# Fitting a helical minibinder to a PAP2 family phosphatase

A phenylalanine on one of the target's helices lies at the heart of this site, touched by both helices of a 65-residue minibinder. The target is a phosphatase PAP2 family protein from Eubacterium. Nothing here is measured: every structure and outcome is a computed prediction.

Target sequence: MKNITKFDLKILKKIQKNLCSPALDKVMIGATKLGTAGAVWIGIGGLMMLSKKYRRCGFTLAAAVSFDVFANNILVKNLFHRARPCDVDQTVALKIRRPFGASFPSGHTLTSVTAATVLTLNKKSFGLGAIPLAALISFSRMYLFVHYPSDIAAATALGIGLGSAAYALETKALPAPKEEA

Starting binder: SPAANFFMASVRFVEAVIGLEDAEAKVRPGDRDGLRRVREAELAVTRAHLEFLKKYREAFADYRQ

Folding the sequences together gives this model.
């Protein structure tokens, strides 16, 4: 087993020992469900498309998150073979349905960080809500023993990159809101 | 409305991805029928994503007017 995976497991075991409770289980299961298929972020994008002021951001958010979901589930699914924490150590009771496929990278974190990056770059105050939500969804994956901290770290880096690229495309491809038209 | 059509396409895409996750959860080692159902769900996700992109382009064209 790689040294980074041994270190990751130590972190996950500390979470199991020090933080798990029935109340926090419910919170983390709820948080992880919000991130399923990028649902919460696609929903926010859809609502923002109803606003003349934020419609451009809504377009970018929905497209970027849906691309991440599609790419992670269809395009890159079989590129990685890292076993999940719950597959390596089955002594930890799993509180959600056992996820399919490789541990790397975390799809929930990828979509959430992409979304938080797009939102923050559009308006810094959106980051006050989006970054904590992305952090909560990401932490729920470690709490629920289905992703390693290094899966989360890699997905964070990719999400910042993809979110920044989506924002750059937004400013080149979509004109400023047509308030003058 | 193009925005409403896009939102509905978004819902169908999310539903397709959840359907893929459900199919994946049911597969067992050596289960050819389970793997076939996963591949069918992957195609459903792909078709839903193409429809999502179509409705996105229509909403975008409407936005630019």

All mutations are in the binder. Each mutant is made from, and compared with, the baseline, meaning the best design so far.

## 1. Phe13 to Tyr and Ala59 to Phe

Which way does predicted affinity move with these mutations? Downward.

Tyr13 keeps its contacts with target Ser66, Val69 and Phe70 and adds a hydrogen bond to the Phe70 backbone. The new ring at binder position 59 reaches target Met49 and Arg55, while binder Glu42 leaves target Ile74. Contacts mostly grow, so they do not explain the decline.

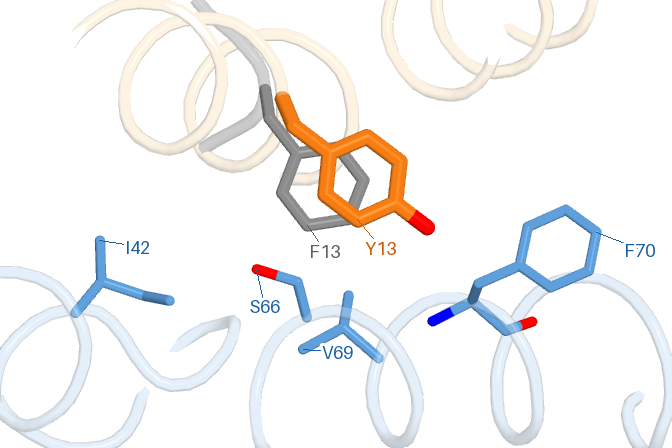
Phe13 to Tyr, with the old side chain gray, the new one orange, and target Ile42, Ser66, Val69 and Phe70 blue. Only one of the repeated predictions is pictured each time, with dashes for its possible hydrogen bonds; some don't hold up in repeat predictions, and the text doesn't count them.

## 2. Val14 to Ile and Glu21 to Asp

Does this pair damage the interface? No, binding is predicted to hold.

Ile14 stays on target Ile42 and also reaches Ala39. Glu21 only grazes target Thr36, Ala37 and Arg97, and the shorter Asp grazes just Arg97. Both mutations preserve side-chain character, which may be why little changes.

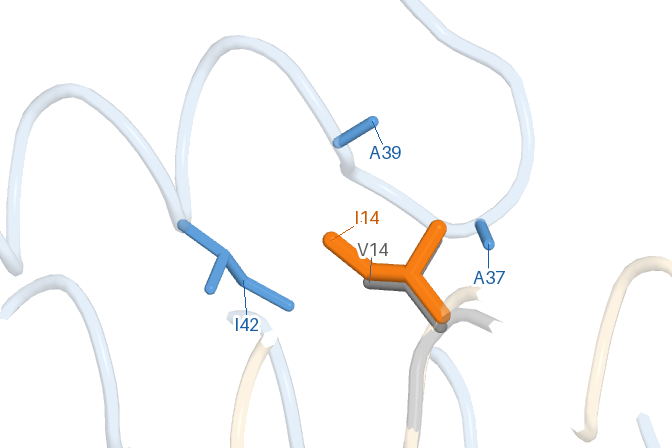
Val14 to Ile beside target Ala37, Ala39 and Ile42.

## 3. Ala25 to Leu and Val45 to Ile

Does this mutant give the target a stronger partner? No, the prediction is a weaker one.

Leu25 keeps alanine's contact with target Arg97 and adds Arg98, while Ile45 rests on target Ile74 as valine does. A bulky hydrocarbon may suit that charged loop poorly, but either mutation could be responsible.

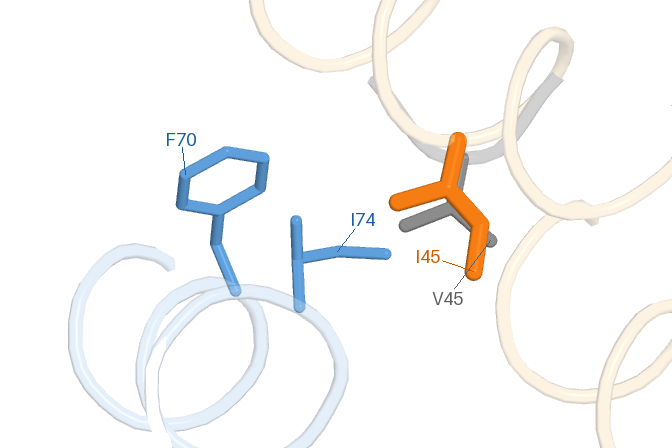
Val45 to Ile beside target Phe70 and Ile74.

## 4. Glu21 to Gln and Val27 to Leu

Do these mutations sacrifice binding strength? No, predicted strength improves, and both enter the baseline.

Where Glu21 merely brushes the target, Gln21 hydrogen-bonds to target Asn73; an amide can donate hydrogen bonds as well as accept them. Binder Ile18 also settles against target Thr36. In the binder's loop, Leu27 touches target Phe100 less than valine does. The glutamine seems the likelier contributor, though it is not tested alone.

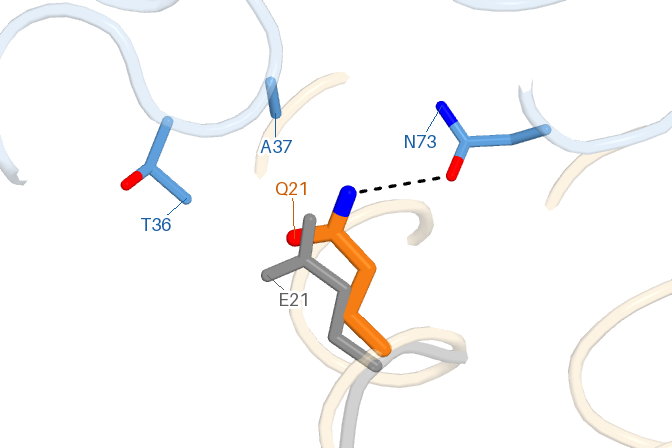
Glu21 to Gln with target Thr36, Ala37 and Asn73.

## 5. Arg64 to Leu

True or false: this mutant is expected to outperform the baseline? False, the two roughly tie.

Arg64 hydrogen-bonds to the backbone of target Ala173, whereas Leu64 bonds through its own backbone to target Lys178. This end of the binder seems not to depend on arginine.

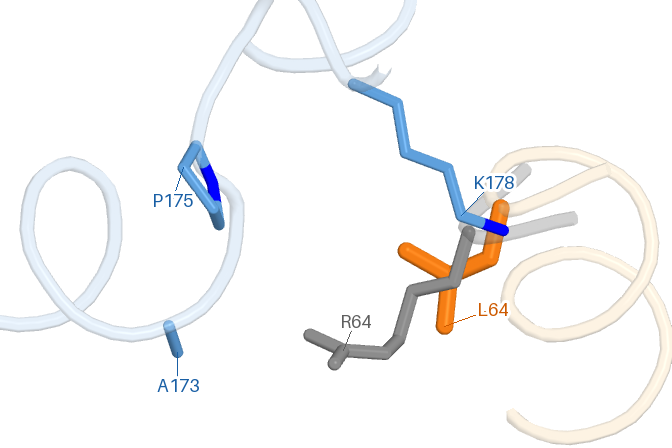
Arg64 to Leu near target Ala173, Pro175 and Lys178.

## 6. Ile18 to Asp and Ala25 to Gln

Is this mutant a poorer binder than the baseline? Yes, it is predicted to be poorer.

Ile18 lies against target Thr36, which Asp18 hardly reaches. Gln25 retains the contact with target Arg97. Trading nonpolar packing for a charge may be costly, although added bulk at position 25 would fit both this result and mutant 3.

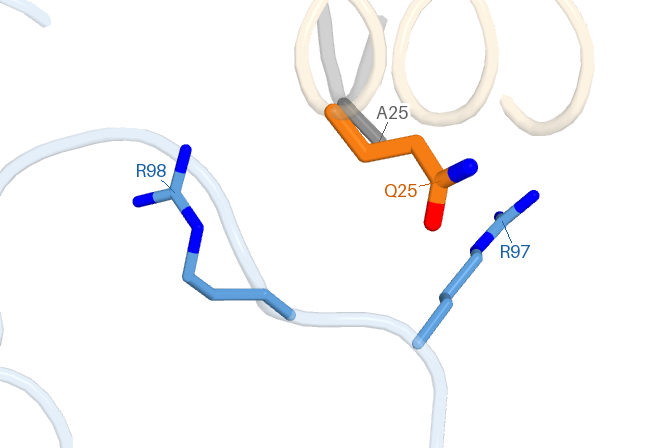
Ala25 to Gln beside target Arg97 and Arg98.

## 7. Thr46 to Ile and Phe52 to Val

Where does computed affinity go with this pair? Sharply upward, and both mutations are carried forward.

On the binder's second helix, Thr46 only skims target Phe70 and Ile74, while Ile46 packs against both, plausibly because a wholly nonpolar side chain suits them. Val52 largely gives up the ring's contacts with target Ala62, Ala63 and Ser66.

On the first helix, Ala3, Phe6 and Phe7 gain target Phe59, Ala63 and Ile42, respectively, though binder Val14 and Tyr56 lose contacts. Removing the ring may let the binder settle differently, but the two effects cannot be separated.

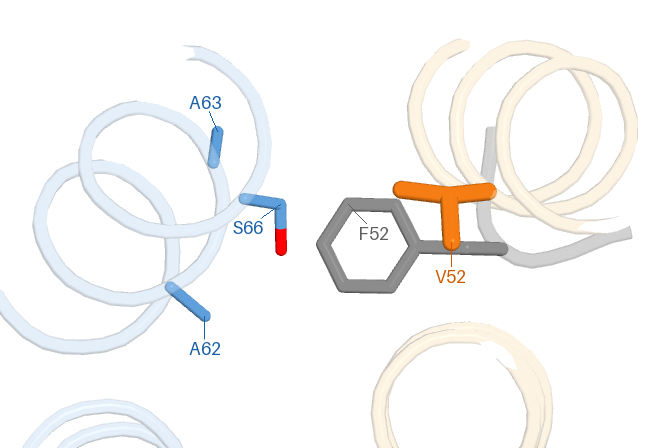
Phe52 to Val opposite target Ala62, Ala63 and Ser66.

## 8. Leu20 to Ala and His49 to Arg

Do these mutations harm the interface? Yes, modelled binding suffers greatly.

Ala20 loses leucine's faint contacts with target Asn73, Ile74 and Lys77. His49 sits on target Ser66 and Phe70; Arg49 hydrogen-bonds to Ser66 and lies against Phe67 and Phe70. Meanwhile, binder Ile46 loses target Phe70, and binder Glu42 loses target Ile74. A long, charged side chain may disrupt this hydrophobic patch, though losing leucine could also matter.

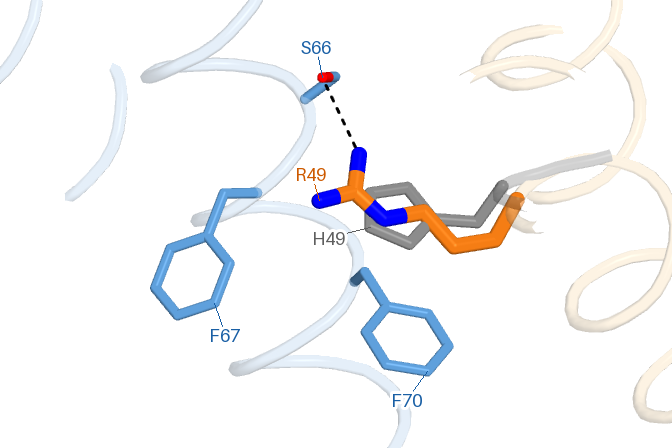
His49 to Arg among target Ser66, Phe67 and Phe70.

## 9. Ile18 to Tyr

Does tyrosine here make a stronger partner for the target? No, an equivalent one is predicted.

The ring keeps isoleucine's contact with target Thr36 and adds Ala37, while binder Phe7 loses target Met49. This target loop apparently accommodates extra bulk without rewarding it.

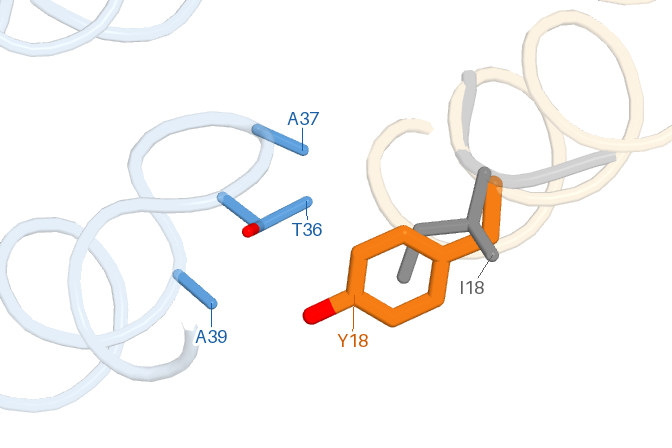
Ile18 to Tyr near target Thr36, Ala37 and Ala39.

## 10. Phe6 to Trp

Does this mutation cost binding strength? Yes, predicted strength falls.

Phe6 nestles among target Met49, Phe59, Ala62 and Ala63. Tryptophan leaves Phe59 and Ala63 for target Ile42, Gly45 and Gly46, and binder Phe7 loses its hold on Ile42 and Gly46. The larger ring appears to displace its neighbor.

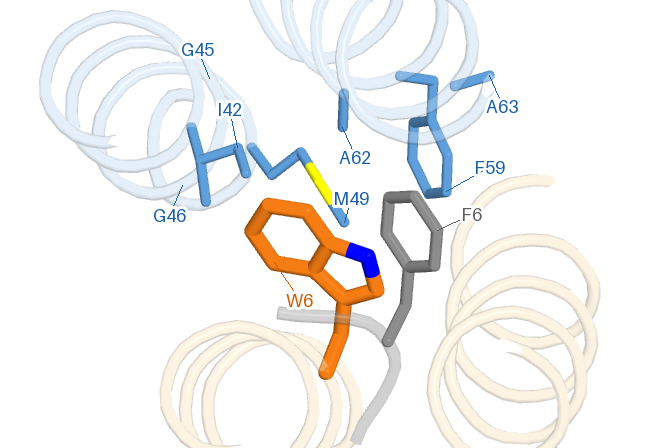
Phe6 to Trp amid target Ile42, Gly46, Met49, Phe59 and Ala62.

## 11. Ser10 to Thr and Tyr63 to Glu

True or false: this mutant is predicted to bind better than the baseline? False, they come out about level.

Thr10, like serine, only brushes the target. Glu63 keeps target Phe59 and forms a salt bridge with Arg55, but surrenders tyrosine's contacts with target Arg56, Leu174 and Pro175. The charge pair may offset the lost packing.

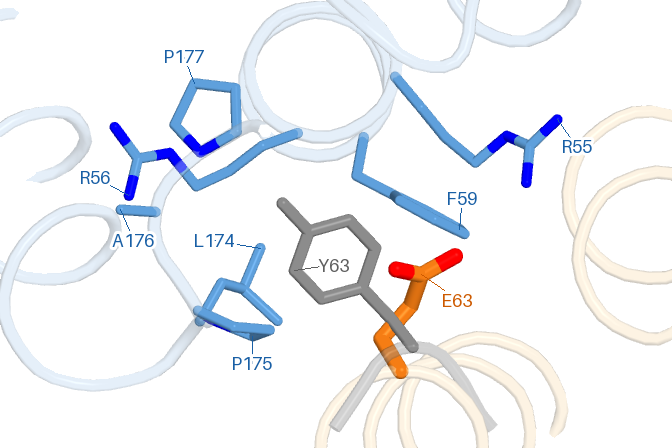
Tyr63 to Glu with target Arg55, Arg56, Phe59, Leu174 and Pro175.

## 12. Ala25 to Gly

Which direction does modelled affinity take with glycine here? Neither; it stays about where it is.

Removing the methyl group ends the contact with target Arg97, which suggests that this contact contributes little.

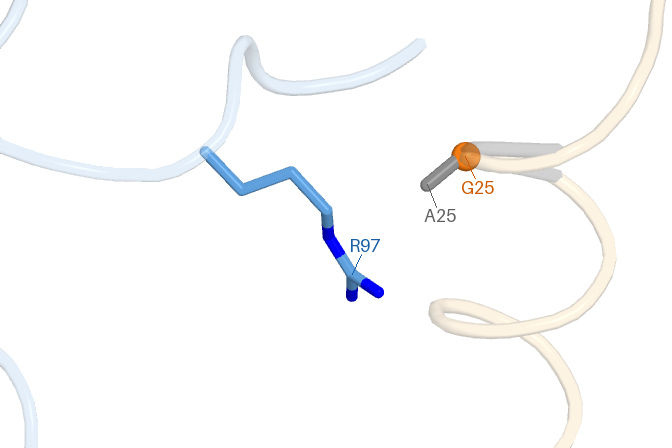
Ala25 to Gly beside target Arg97.

## 13. Phe60 to Val

Does valine at this position damage the interface? No, it is expected to benefit binding, and it joins the baseline.

Phe60 touches target Ala173 and Leu174, and Val60 keeps only Leu174. Binder Tyr56 regains target Phe59, while binder Phe7 loses target Met49. The smaller side chain may let the second helix seat more comfortably.

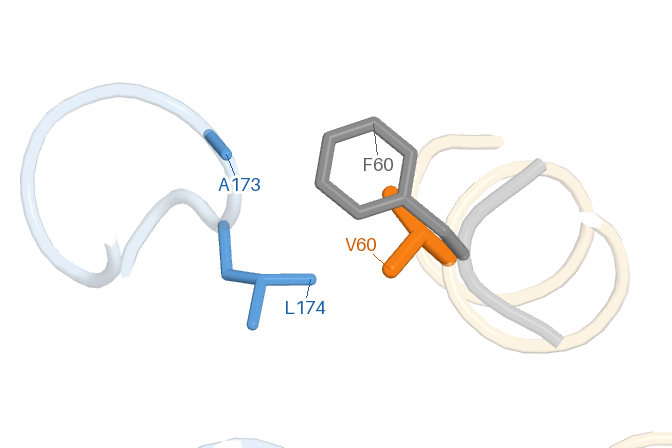
Phe60 to Val next to target Ala173 and Leu174.

## 14. His49 to Tyr

Does the target gain a stronger partner in this mutant? No, the computed binding is equivalent.

Both rings lie against target Ser66, Phe67 and Phe70. Set beside mutant 8, this suggests that a flat ring suits the patch better than arginine does.

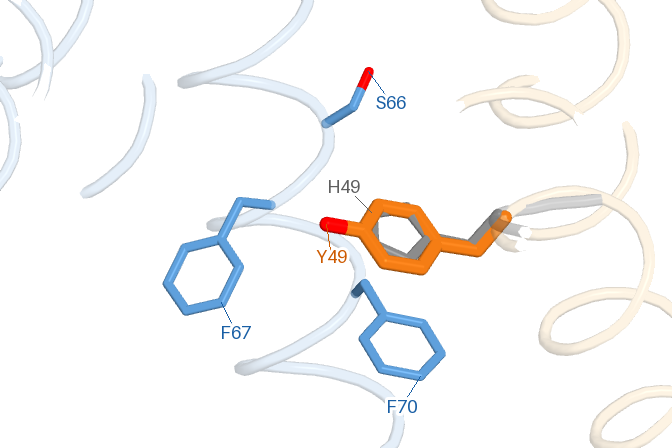
His49 to Tyr among target Ser66, Phe67 and Phe70.

## 15. Phe6 to Lys

Is binding strength sacrificed with lysine here? Yes, according to the prediction.

Lys6 retains target Phe59 but loses Met49, Ala62 and Ala63, and binder Ala3 slips off target Phe59. A flexible, charged side chain is probably a poor filler for this nonpolar surface.

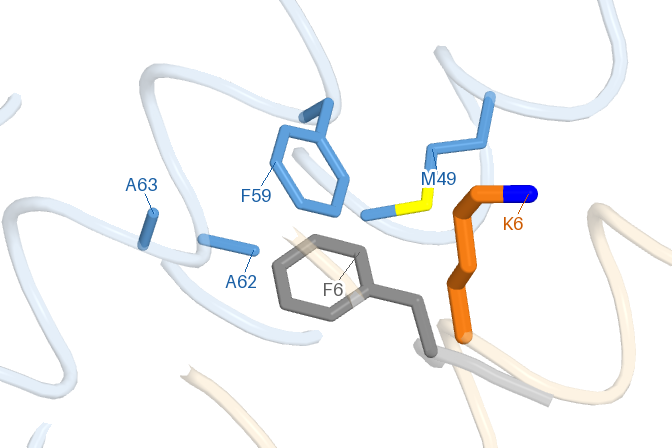
Phe6 to Lys with target Met49, Phe59, Ala62 and Ala63.

## 16. Phe13 to His

True or false: histidine here beats the baseline in predicted binding? False, the two are about even.

His13 keeps the contacts with target Ser66, Val69 and Phe70. A smaller, more polar ring seems able to cover the same surface.

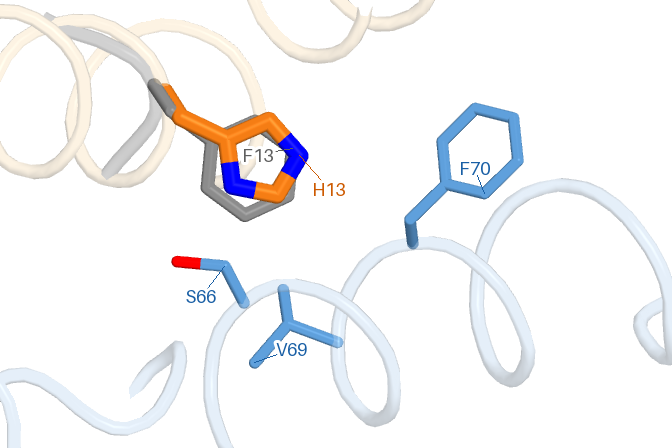
Phe13 to His against target Ser66, Val69 and Phe70.

## 17. Glu24 to Tyr

Does this mutation make a poorer binder? No, it is modelled as an equivalent one.

A hydrogen bond replaces the salt bridge to target Lys77, and contact with target Phe100 persists. Binder Gln21 loses its bond to target Asn73, so that bond is perhaps dispensable or compensated here.

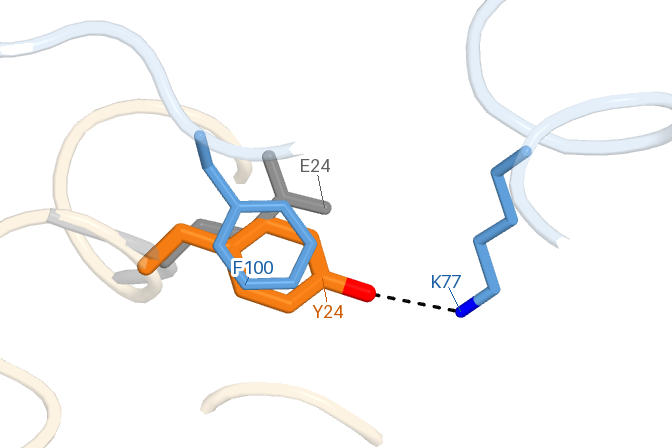
Glu24 to Tyr beside target Lys77 and Phe100.

## 18. Phe6 to Val

How does predicted affinity move with valine here? It hardly moves.

Val6 keeps target Met49 and Phe59 but loses Ala62 and Ala63, while binder Ala3 gains target Met49. Taken with tryptophan and lysine, this suggests that the position needs a modestly sized nonpolar group, with or without a ring.

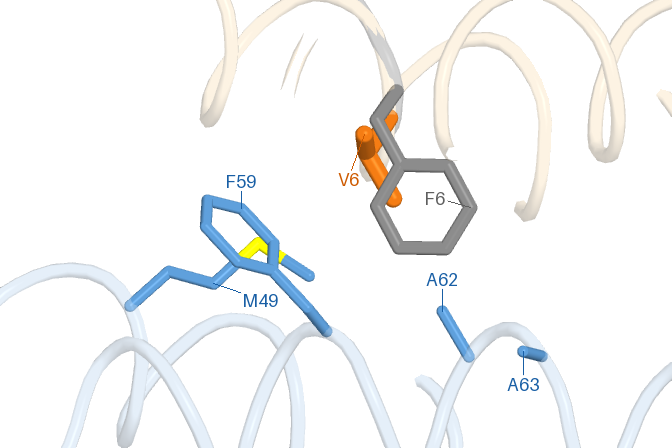
Phe6 to Val with target Met49, Phe59, Ala62 and Ala63.

## What this target wants from a binder

The best design is mutant 13, predicted to bind far better than the start. It carries Glu21 to Gln, Val27 to Leu, Thr46 to Ile, Phe52 to Val and Phe60 to Val.

Final binder: SPAANFFMASVRFVEAVIGLQDAEAKLRPGDRDGLRRVREAELAVIRAHLEVLKKYREAVADYRQ

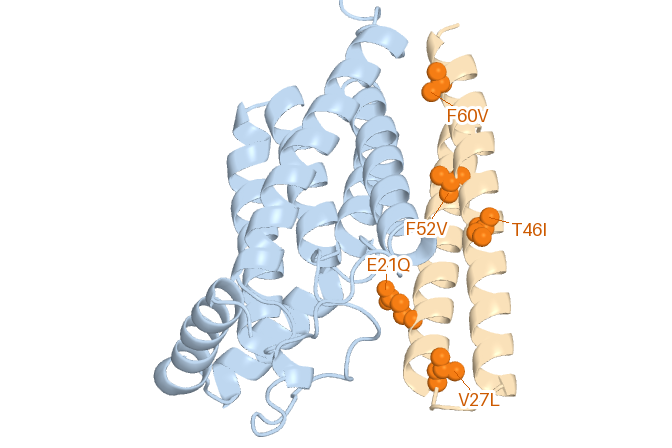
The final complex, with the target pale blue, the binder pale orange, and side chains that differ from the start as orange spheres.

The predictions favor a largely nonpolar core around target Phe70 and Ile74, with isoleucine at binder position 46 and rings at 13 (Phe or His) and 49 (His or Tyr). Against target Met49 and Phe59, they favor Phe or Val at position 6. Valine is preferred to phenylalanine at 60 and, alongside Ile46, at 52. At the polar edge, the favored design pairs Gln21 with target Asn73, offers target Lys77 a polar partner at 24, and rests Leu27 on target Phe100.

The predictions disfavor tryptophan or lysine at position 6. Less certainly, because each comes paired with another mutation, they argue against Arg49, Asp18 and bulky residues at 25 in the binder. Throughout, they favor side chains that fit the available surface over those that simply touch more of it.